Reading a minibinder's interface with ribosomal protein uS8

A tyrosine on a β-strand stands out at this site, with arginines nearby and loops rich in serine and glycine alongside. It belongs to the target, small ribosomal subunit protein uS8 from Candidatus Berkelbacteria. The binder is a 65-residue helical protein. All structures and binding effects here come from computational prediction, and none from laboratory measurement.

Target sequence: MNDPIADMFIQIQNAQNAQKKTLDVEFSKVKMAILNILKESQKINNFREIVDKRRPAVKKIEIELSQKGSLIKRISRPGRRVYVSGSRIPRPKSPRGLLILSTSEGMMTGEEARKKGLGGEIIGEVI

Starting binder: SNYFRKMFSGLSLEQAKKMFNYIIERLDELEDRGEEEDEEIIEILQSMLDALMERIDAAREAMEQ

Structure prediction before any mutation:
Amino acid sequence: MNDPIADMFIQIQNAQNAQKKTLDVEFSKVKMAILNILKESQKINNFREIVDKRRPAVKKIEIELSQKGSLIKRISRPGRRVYVSGSRIPRPKSPRGLLILSTSEGMMTGEEARKKGLGGEIIGEVI
Amino acid sequence: SNYFRKMFSGLSLEQAKKMFNYIIERLDELEDRGEEEDEEIIEILQSMLDALMERIDAAREAMEQ
Repeated sequence: MNDPIADMFIQIQNAQNAQKKTLDVEFSKVKMAILNILKESQKINNFREIVDKRRPAVKKIEIELSQKGSLIKRISRPGRRVYVSGSRIPRPKSPRGLLILSTSEGMMTGEEARKKGLGGEIIGEVI
Repeated sequence: SNYFRKMFSGLSLEQAKKMFNYIIERLDELEDRGEEEDEEIIEILQSMLDALMERIDAAREAMEQ
């Protein structure tokens, strides 16, 4: 079963461990939404949509990695999805961590979802 | 599934959001009980949530056009 979100998390982790400045991943709107949360939470420096001149039919995302590495775990998977109500959103395992939720109002952090009383799918956790 | 996608295709953005959040709470109640016989119902509700999120995303994208 394919999991492009888990693949991106692994690519980010591997690139950080190799001390790379940037990483290119295949484009999707879901990935853009997740990366926006990571950028706003200062887990990555920036990201932007790019077009590969050698493969113009294939859109990609260039991710500017932070020097401070983070562990990003996939929680909900296509074969076993994890949903939670707004009142039962777990707290992150680490003090500087965060949860990423997909809610009816969009992709947001667990803290933001909890404040709004929104439940959703727990996409992943940054530690 | 394809069945729930058809069922929800006519919902407005507001209707889809309300139903999504309602089902989230029902799912939470079932998981809190922890009964084995509820596993089939839980799978059905999760399939409905998947379809509703697809509908929400589609409706939101249409508004951005």

The binder meets the target with helices 2 and 3. Each mutant is built on, and compared with, the best design so far.

1. Problem: Say we engineer Q46R into the binder. Is the prediction a gain, a loss or no real change in binding? Solution: No real change is predicted. Q46, in helix 3, rests against target Y83, whereas arginine puts a positive charge near target R80. Elsewhere, binder F20 shifts onto Y83 and E64 pairs with target K29, while some other packing is lost. These changes may offset one another. Q46 stays.

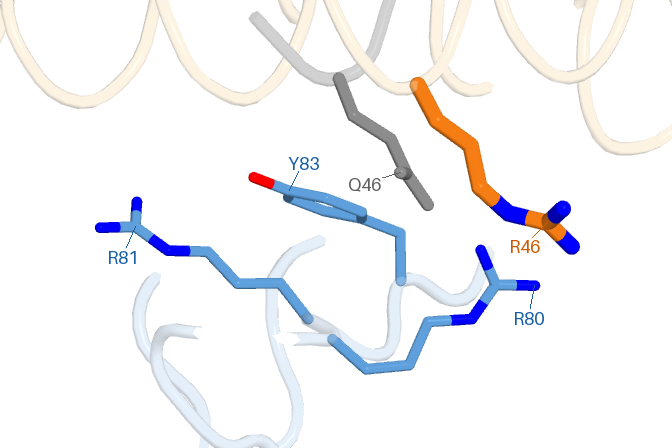
Q46R near target R80, R81 and Y83, with the old side chain gray, the new one orange and target residues blue. Throughout, dashed lines are the polar contacts of just the one model drawn; the text counts only contacts that most of the models share.

2. Problem: Which better describes the L49A mutant, a stronger or a weaker predicted binder than the best design so far? Solution: Neither; it is predicted to bind equivalently. L49 in helix 3 lies against target Y83, and alanine still reaches that residue. Leucine's full bulk seems unnecessary, but the replacement offers no advantage and is dropped.

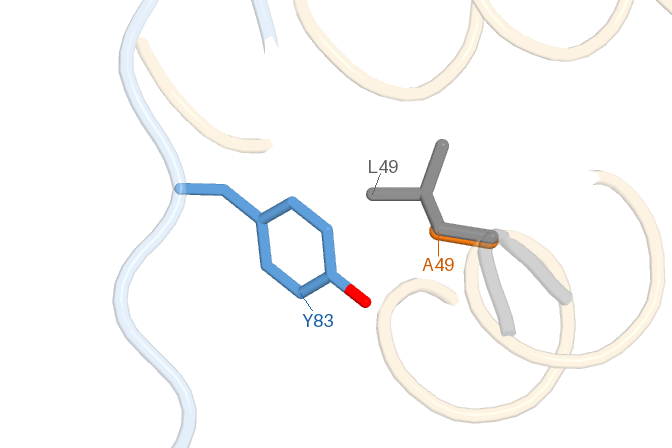
L49A beside target Y83.

3. Problem: What is the expected effect of Q46T+I56N on binding? Solution: It is expected to diminish binding greatly. In helix 3, Q46 contacts target Y83 and I56 contacts target S104, but the mutant cannot be placed reliably on the target. Threonine is a poor helix former, and asparagine makes a hydrophobic position polar. Either could be responsible, and neither is kept.

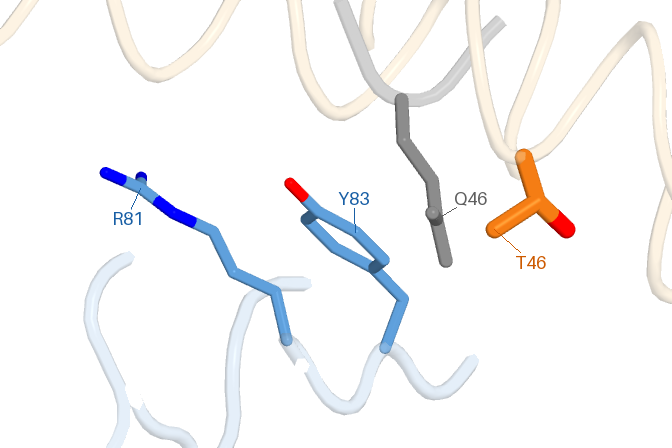
Q46T, one of the paired replacements, near target R81 and Y83.

4. Problem: How would I56L change the modelled interaction? Solution: It likely wouldn't change it. Leucine sits against target S104 as isoleucine does, and binder E61 adds some packing with target K29. Exact branching appears unimportant at this helix 3 position. I56 remains.

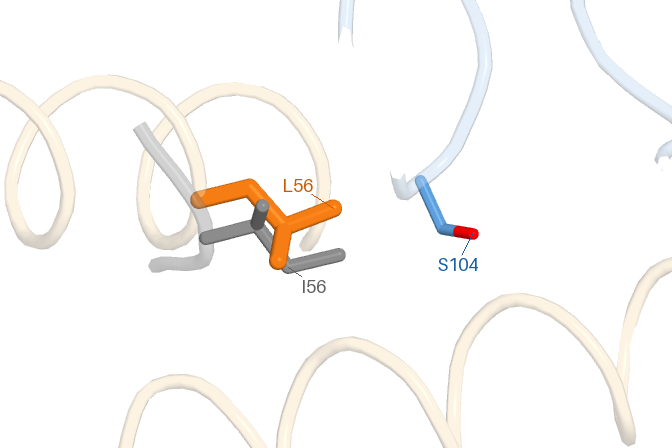
I56L beside target S104.

5. Problem: Before F20L goes on the order sheet, is it predicted to hurt binding? Solution: Yes, predicted binding suffers severely. F20, in helix 2, lies against target S104 and G120, and with leucine no dependable bound arrangement emerges. Glycine leaves backbone exposed, which a broad, flat ring may cover better than a smaller branched chain. F20 is retained.

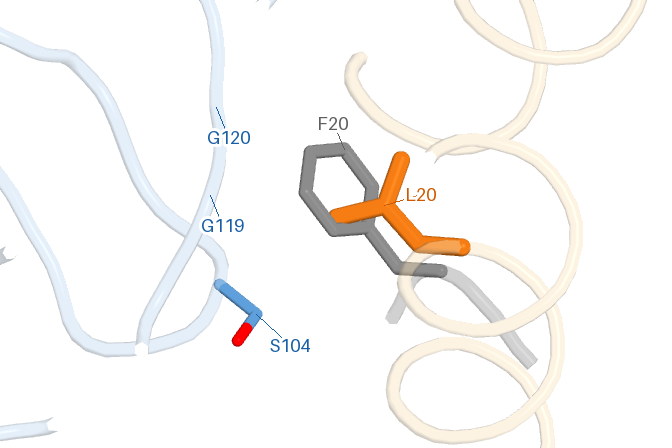
F20L near target S104, G119 and G120.

6. Problem: Does I24T+D50P weaken or strengthen the binder's predicted grip? Solution: It weakens the predicted grip greatly. I24 in helix 2 nestles among target Y83, S85, G119 and G120. D50 in helix 3 forms a salt bridge with target R81 and a hydrogen bond to Y83. The mutant's position on the target is too uncertain to read new contacts, and this pair alone cannot show which replacement is responsible. It is discarded.

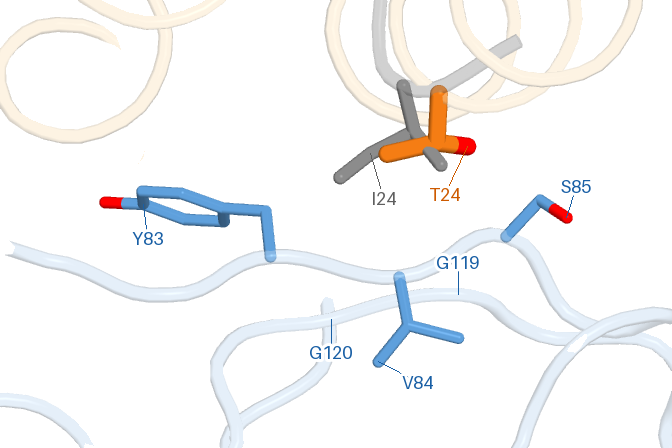
I24T, one of the paired replacements, near target Y83, V84, S85, G119 and G120.

7. Problem: Suppose we introduce D28G+E61D. Gain, loss or no real change in predicted binding? Solution: A predicted gain. D28 in helix 2 hydrogen-bonds to target S85 and pairs with target R88, while glycine only grazes them. In helix 3, D61 keeps the salt bridge that E61 makes with target K29. Binder F20 moves from target S104 to Y83, I24 moves from target S85 to V84, and D50 adds a backbone hydrogen bond with Y83. Removing a side chain may let the helices settle differently, but neither replacement can be credited alone. This mutant becomes the best design so far.

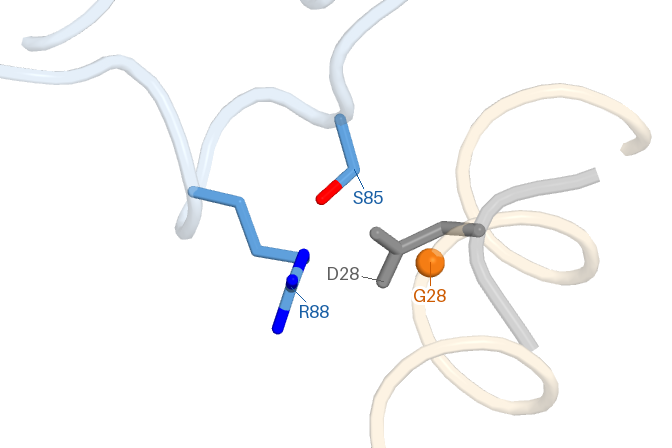
D28G, one of the paired replacements, beside target S85 and R88.

8. Problem: Is the I56M mutant a stronger or a weaker predicted binder than the best design so far? Solution: Neither; the two are predicted to be comparable. Methionine preserves the contact with target S104, although packing is lost between binder D50 and target Y83 and between binder M53 and target T103. Together with I56L, this suggests that several sizeable hydrophobic side chains serve here. I56 stays.

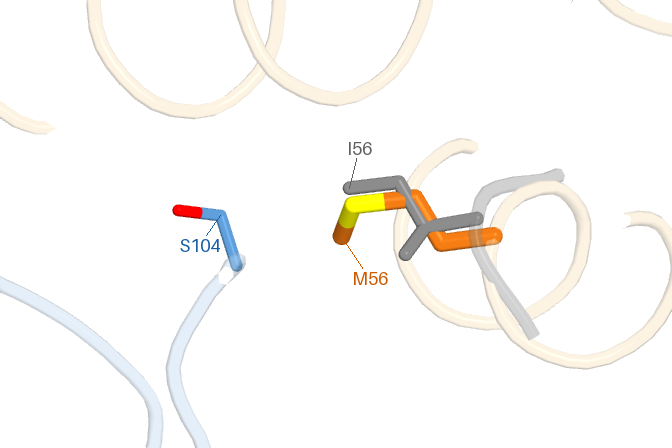
I56M beside target S104.

9. Problem: In brief, what is D50P expected to do to binding? Solution: It is expected to enhance binding. Proline gives up D50's salt bridge with target R81 and its hydrogen bonding to target Y83, and instead leans against R81. Binder F20 returns to target S104, I24 to S85 and Q46 to Y83. Proline usually disturbs a helix, so the result is surprising; a local adjustment of helix 3 might improve the fit, though the contacts do not establish this. D50P is carried forward with D28G+E61D.

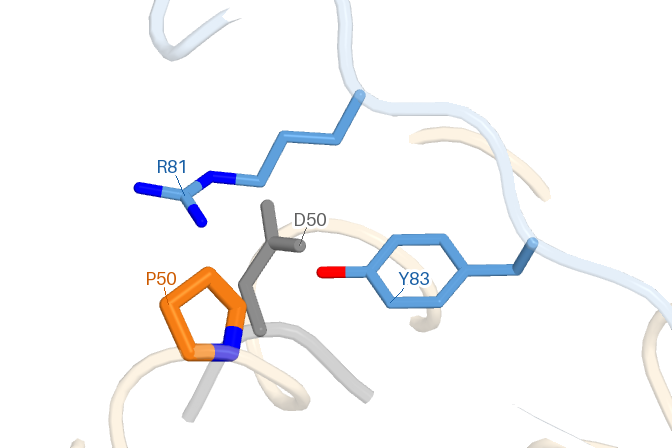
D50P beside target R81 and Y83.

10. Problem: How would I24T alter the computed interaction? Solution: It would weaken it. Isoleucine spans target Y83, S85, G119 and G120, whereas the smaller, polar threonine holds only G119. Binder F20 and Q46 also lose packing, and a new hydrogen bond from binder E25 to the backbone of target G86 does not appear to compensate. This suggests that I24T contributed to the loss in mutant 6, although the background differs. I24 is kept.

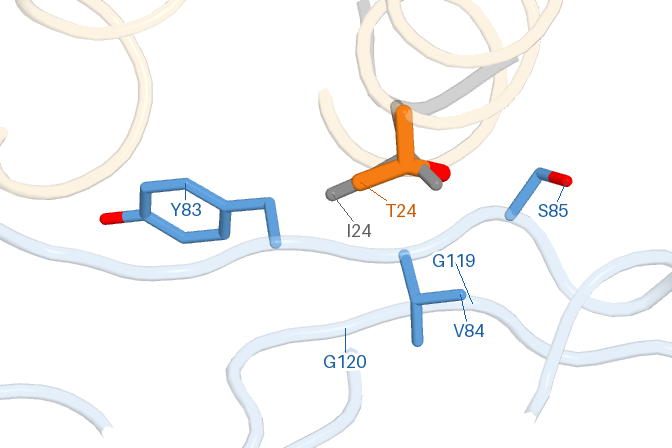
I24T near target Y83, V84, S85, G119 and G120.

11. Problem: If we order E35R, should we expect binding to suffer? Solution: No, it is predicted to be essentially neutral. Position 35 lies in a binder loop where neither side chain makes lasting contact with the target, which probably explains why reversing the charge matters so little. Binder Q46 slips off target Y83 without evident cost. E35 remains.

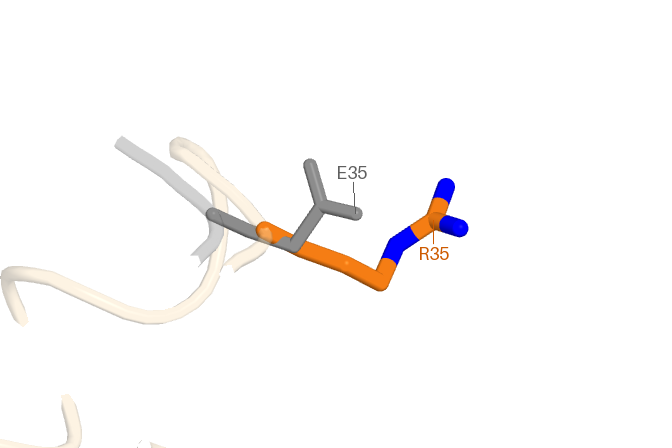
E35R, with no target residue near enough to draw.

12. Problem: Does R60T tighten or loosen the modelled grip? Solution: Neither; the modelled grip is essentially unchanged. R60 in helix 3 hydrogen-bonds to the backbone of target S104, while threonine makes no persistent contact. That bond appears dispensable, perhaps because water can satisfy the same backbone group. The replacement is not adopted.

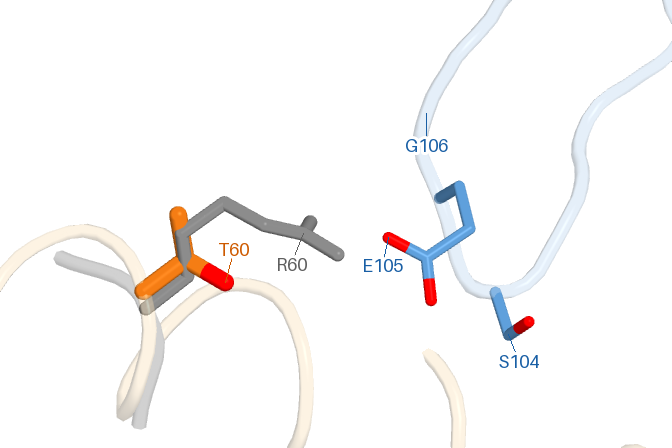
R60T near target S104, E105 and G106.

13. Problem: Say we make N21H+Q46N. Is a gain, a loss or no real change in binding predicted? Solution: A predicted loss. N21 in helix 2 hydrogen-bonds to target S104, but histidine merely brushes target G117. Shortening Q46 to asparagine leaves it scarcely in reach of target Y83. Binder E31 gains a salt bridge with target R88, apparently too little to compensate. Since Q46 loses its contact harmlessly in mutant 11, the missing hydrogen bond is a plausible cause, but the replacements are not separated. Both are dropped.

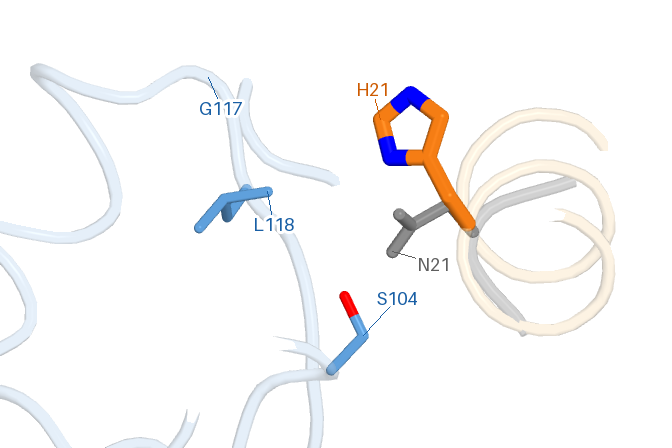
N21H, one of the paired replacements, near target S104, G117 and L118.

14. Problem: Would the E40K mutant be modelled as a stronger or a weaker binder than the best design so far? Solution: Neither; predicted binding is about equal. This helix 3 position stays clear of the target with either charge, so its chemistry probably matters little. Binder F20 loses its contact with target S104, without a clear effect. E40 stays.

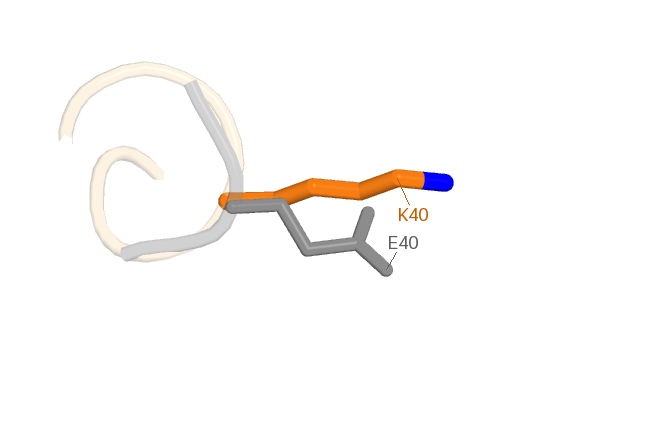
E40K, with no target residue near enough to draw.

15. Problem: What effect on binding is expected from L49V? Solution: It is expected to diminish binding. Valine still meets target Y83. Binder I24 leaves target S85, while F20, E25 and L27 gain packing, so the contacts give no clear explanation. Size alone is an unlikely cause, because alanine is tolerated in the starting design. Valine's β-branching may suit helix 3 less well than either leucine or alanine. L49 is retained.

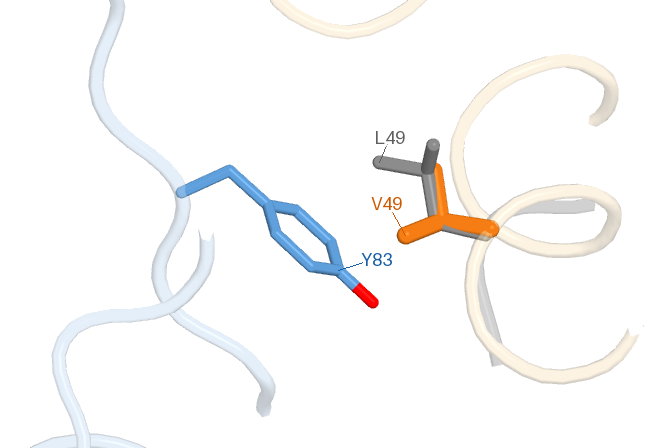
L49V beside target Y83.

16. Problem: How would F20Q affect the predicted interaction? Solution: It would weaken it greatly. Glutamine touches target S104 and hydrogen-bonds to its backbone, but loses phenylalanine's contact with target G120. Binder I24 also leaves target Y83, and M53 leaves target T103. As with F20L, the likely explanation is the missing aromatic surface, for which a hydrogen bond seems a poor substitute. F20 stays.

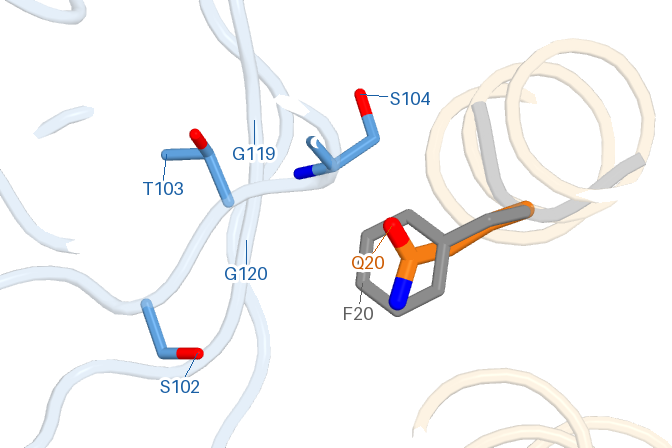
F20Q near target S102, T103, S104, G119 and G120.

The best design overall is mutant 9, carrying D28G+D50P+E61D. It is predicted to bind far better than the starting design, and its interface is modelled with confidence.

Final binder: SNYFRKMFSGLSLEQAKKMFNYIIERLGELEDRGEEEDEEIIEILQSMLPALMERIDAARDAMEQ

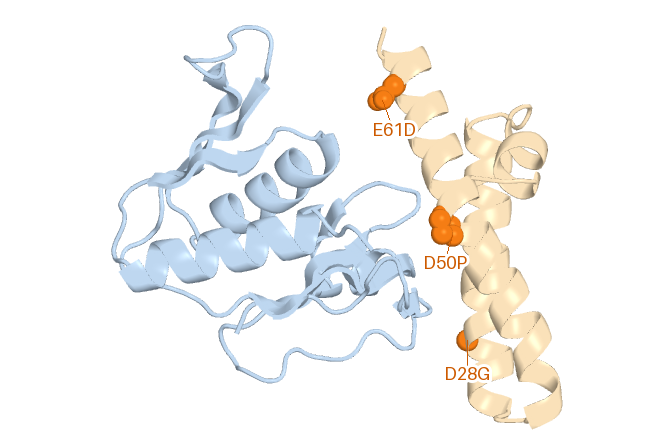
The final complex, with the target pale blue, the binder pale orange and the side chains that differ from the start as orange spheres.

For this target, the predictions favor a hydrophobic center on binder helix 2: aromatic F20 against target S104 and G120, and I24 reaching from target Y83 to G119 and G120. On helix 3 they favor proline over aspartate at 50, beside target R81, at least alongside G28 and D61, whose benefit is seen only as a pair. Position 49 accepts leucine or alanine against target Y83, and position 56 accepts isoleucine, leucine or methionine against target S104.

Around this center, the final model keeps a hydrogen bond from binder N21 to target S104 and salt bridges from binder K17, D32 and D61 to target E105, R88 and K29, respectively, though none is tested alone. Binder positions 35, 40 and 60 appear permissive. The predictions argue against leucine or glutamine at 20, threonine at 24, valine at 49, and the pairs Q46T+I56N and N21H+Q46N. Overall, they favor a close fit over the target's tyrosine and glycines more than additional polar bonds.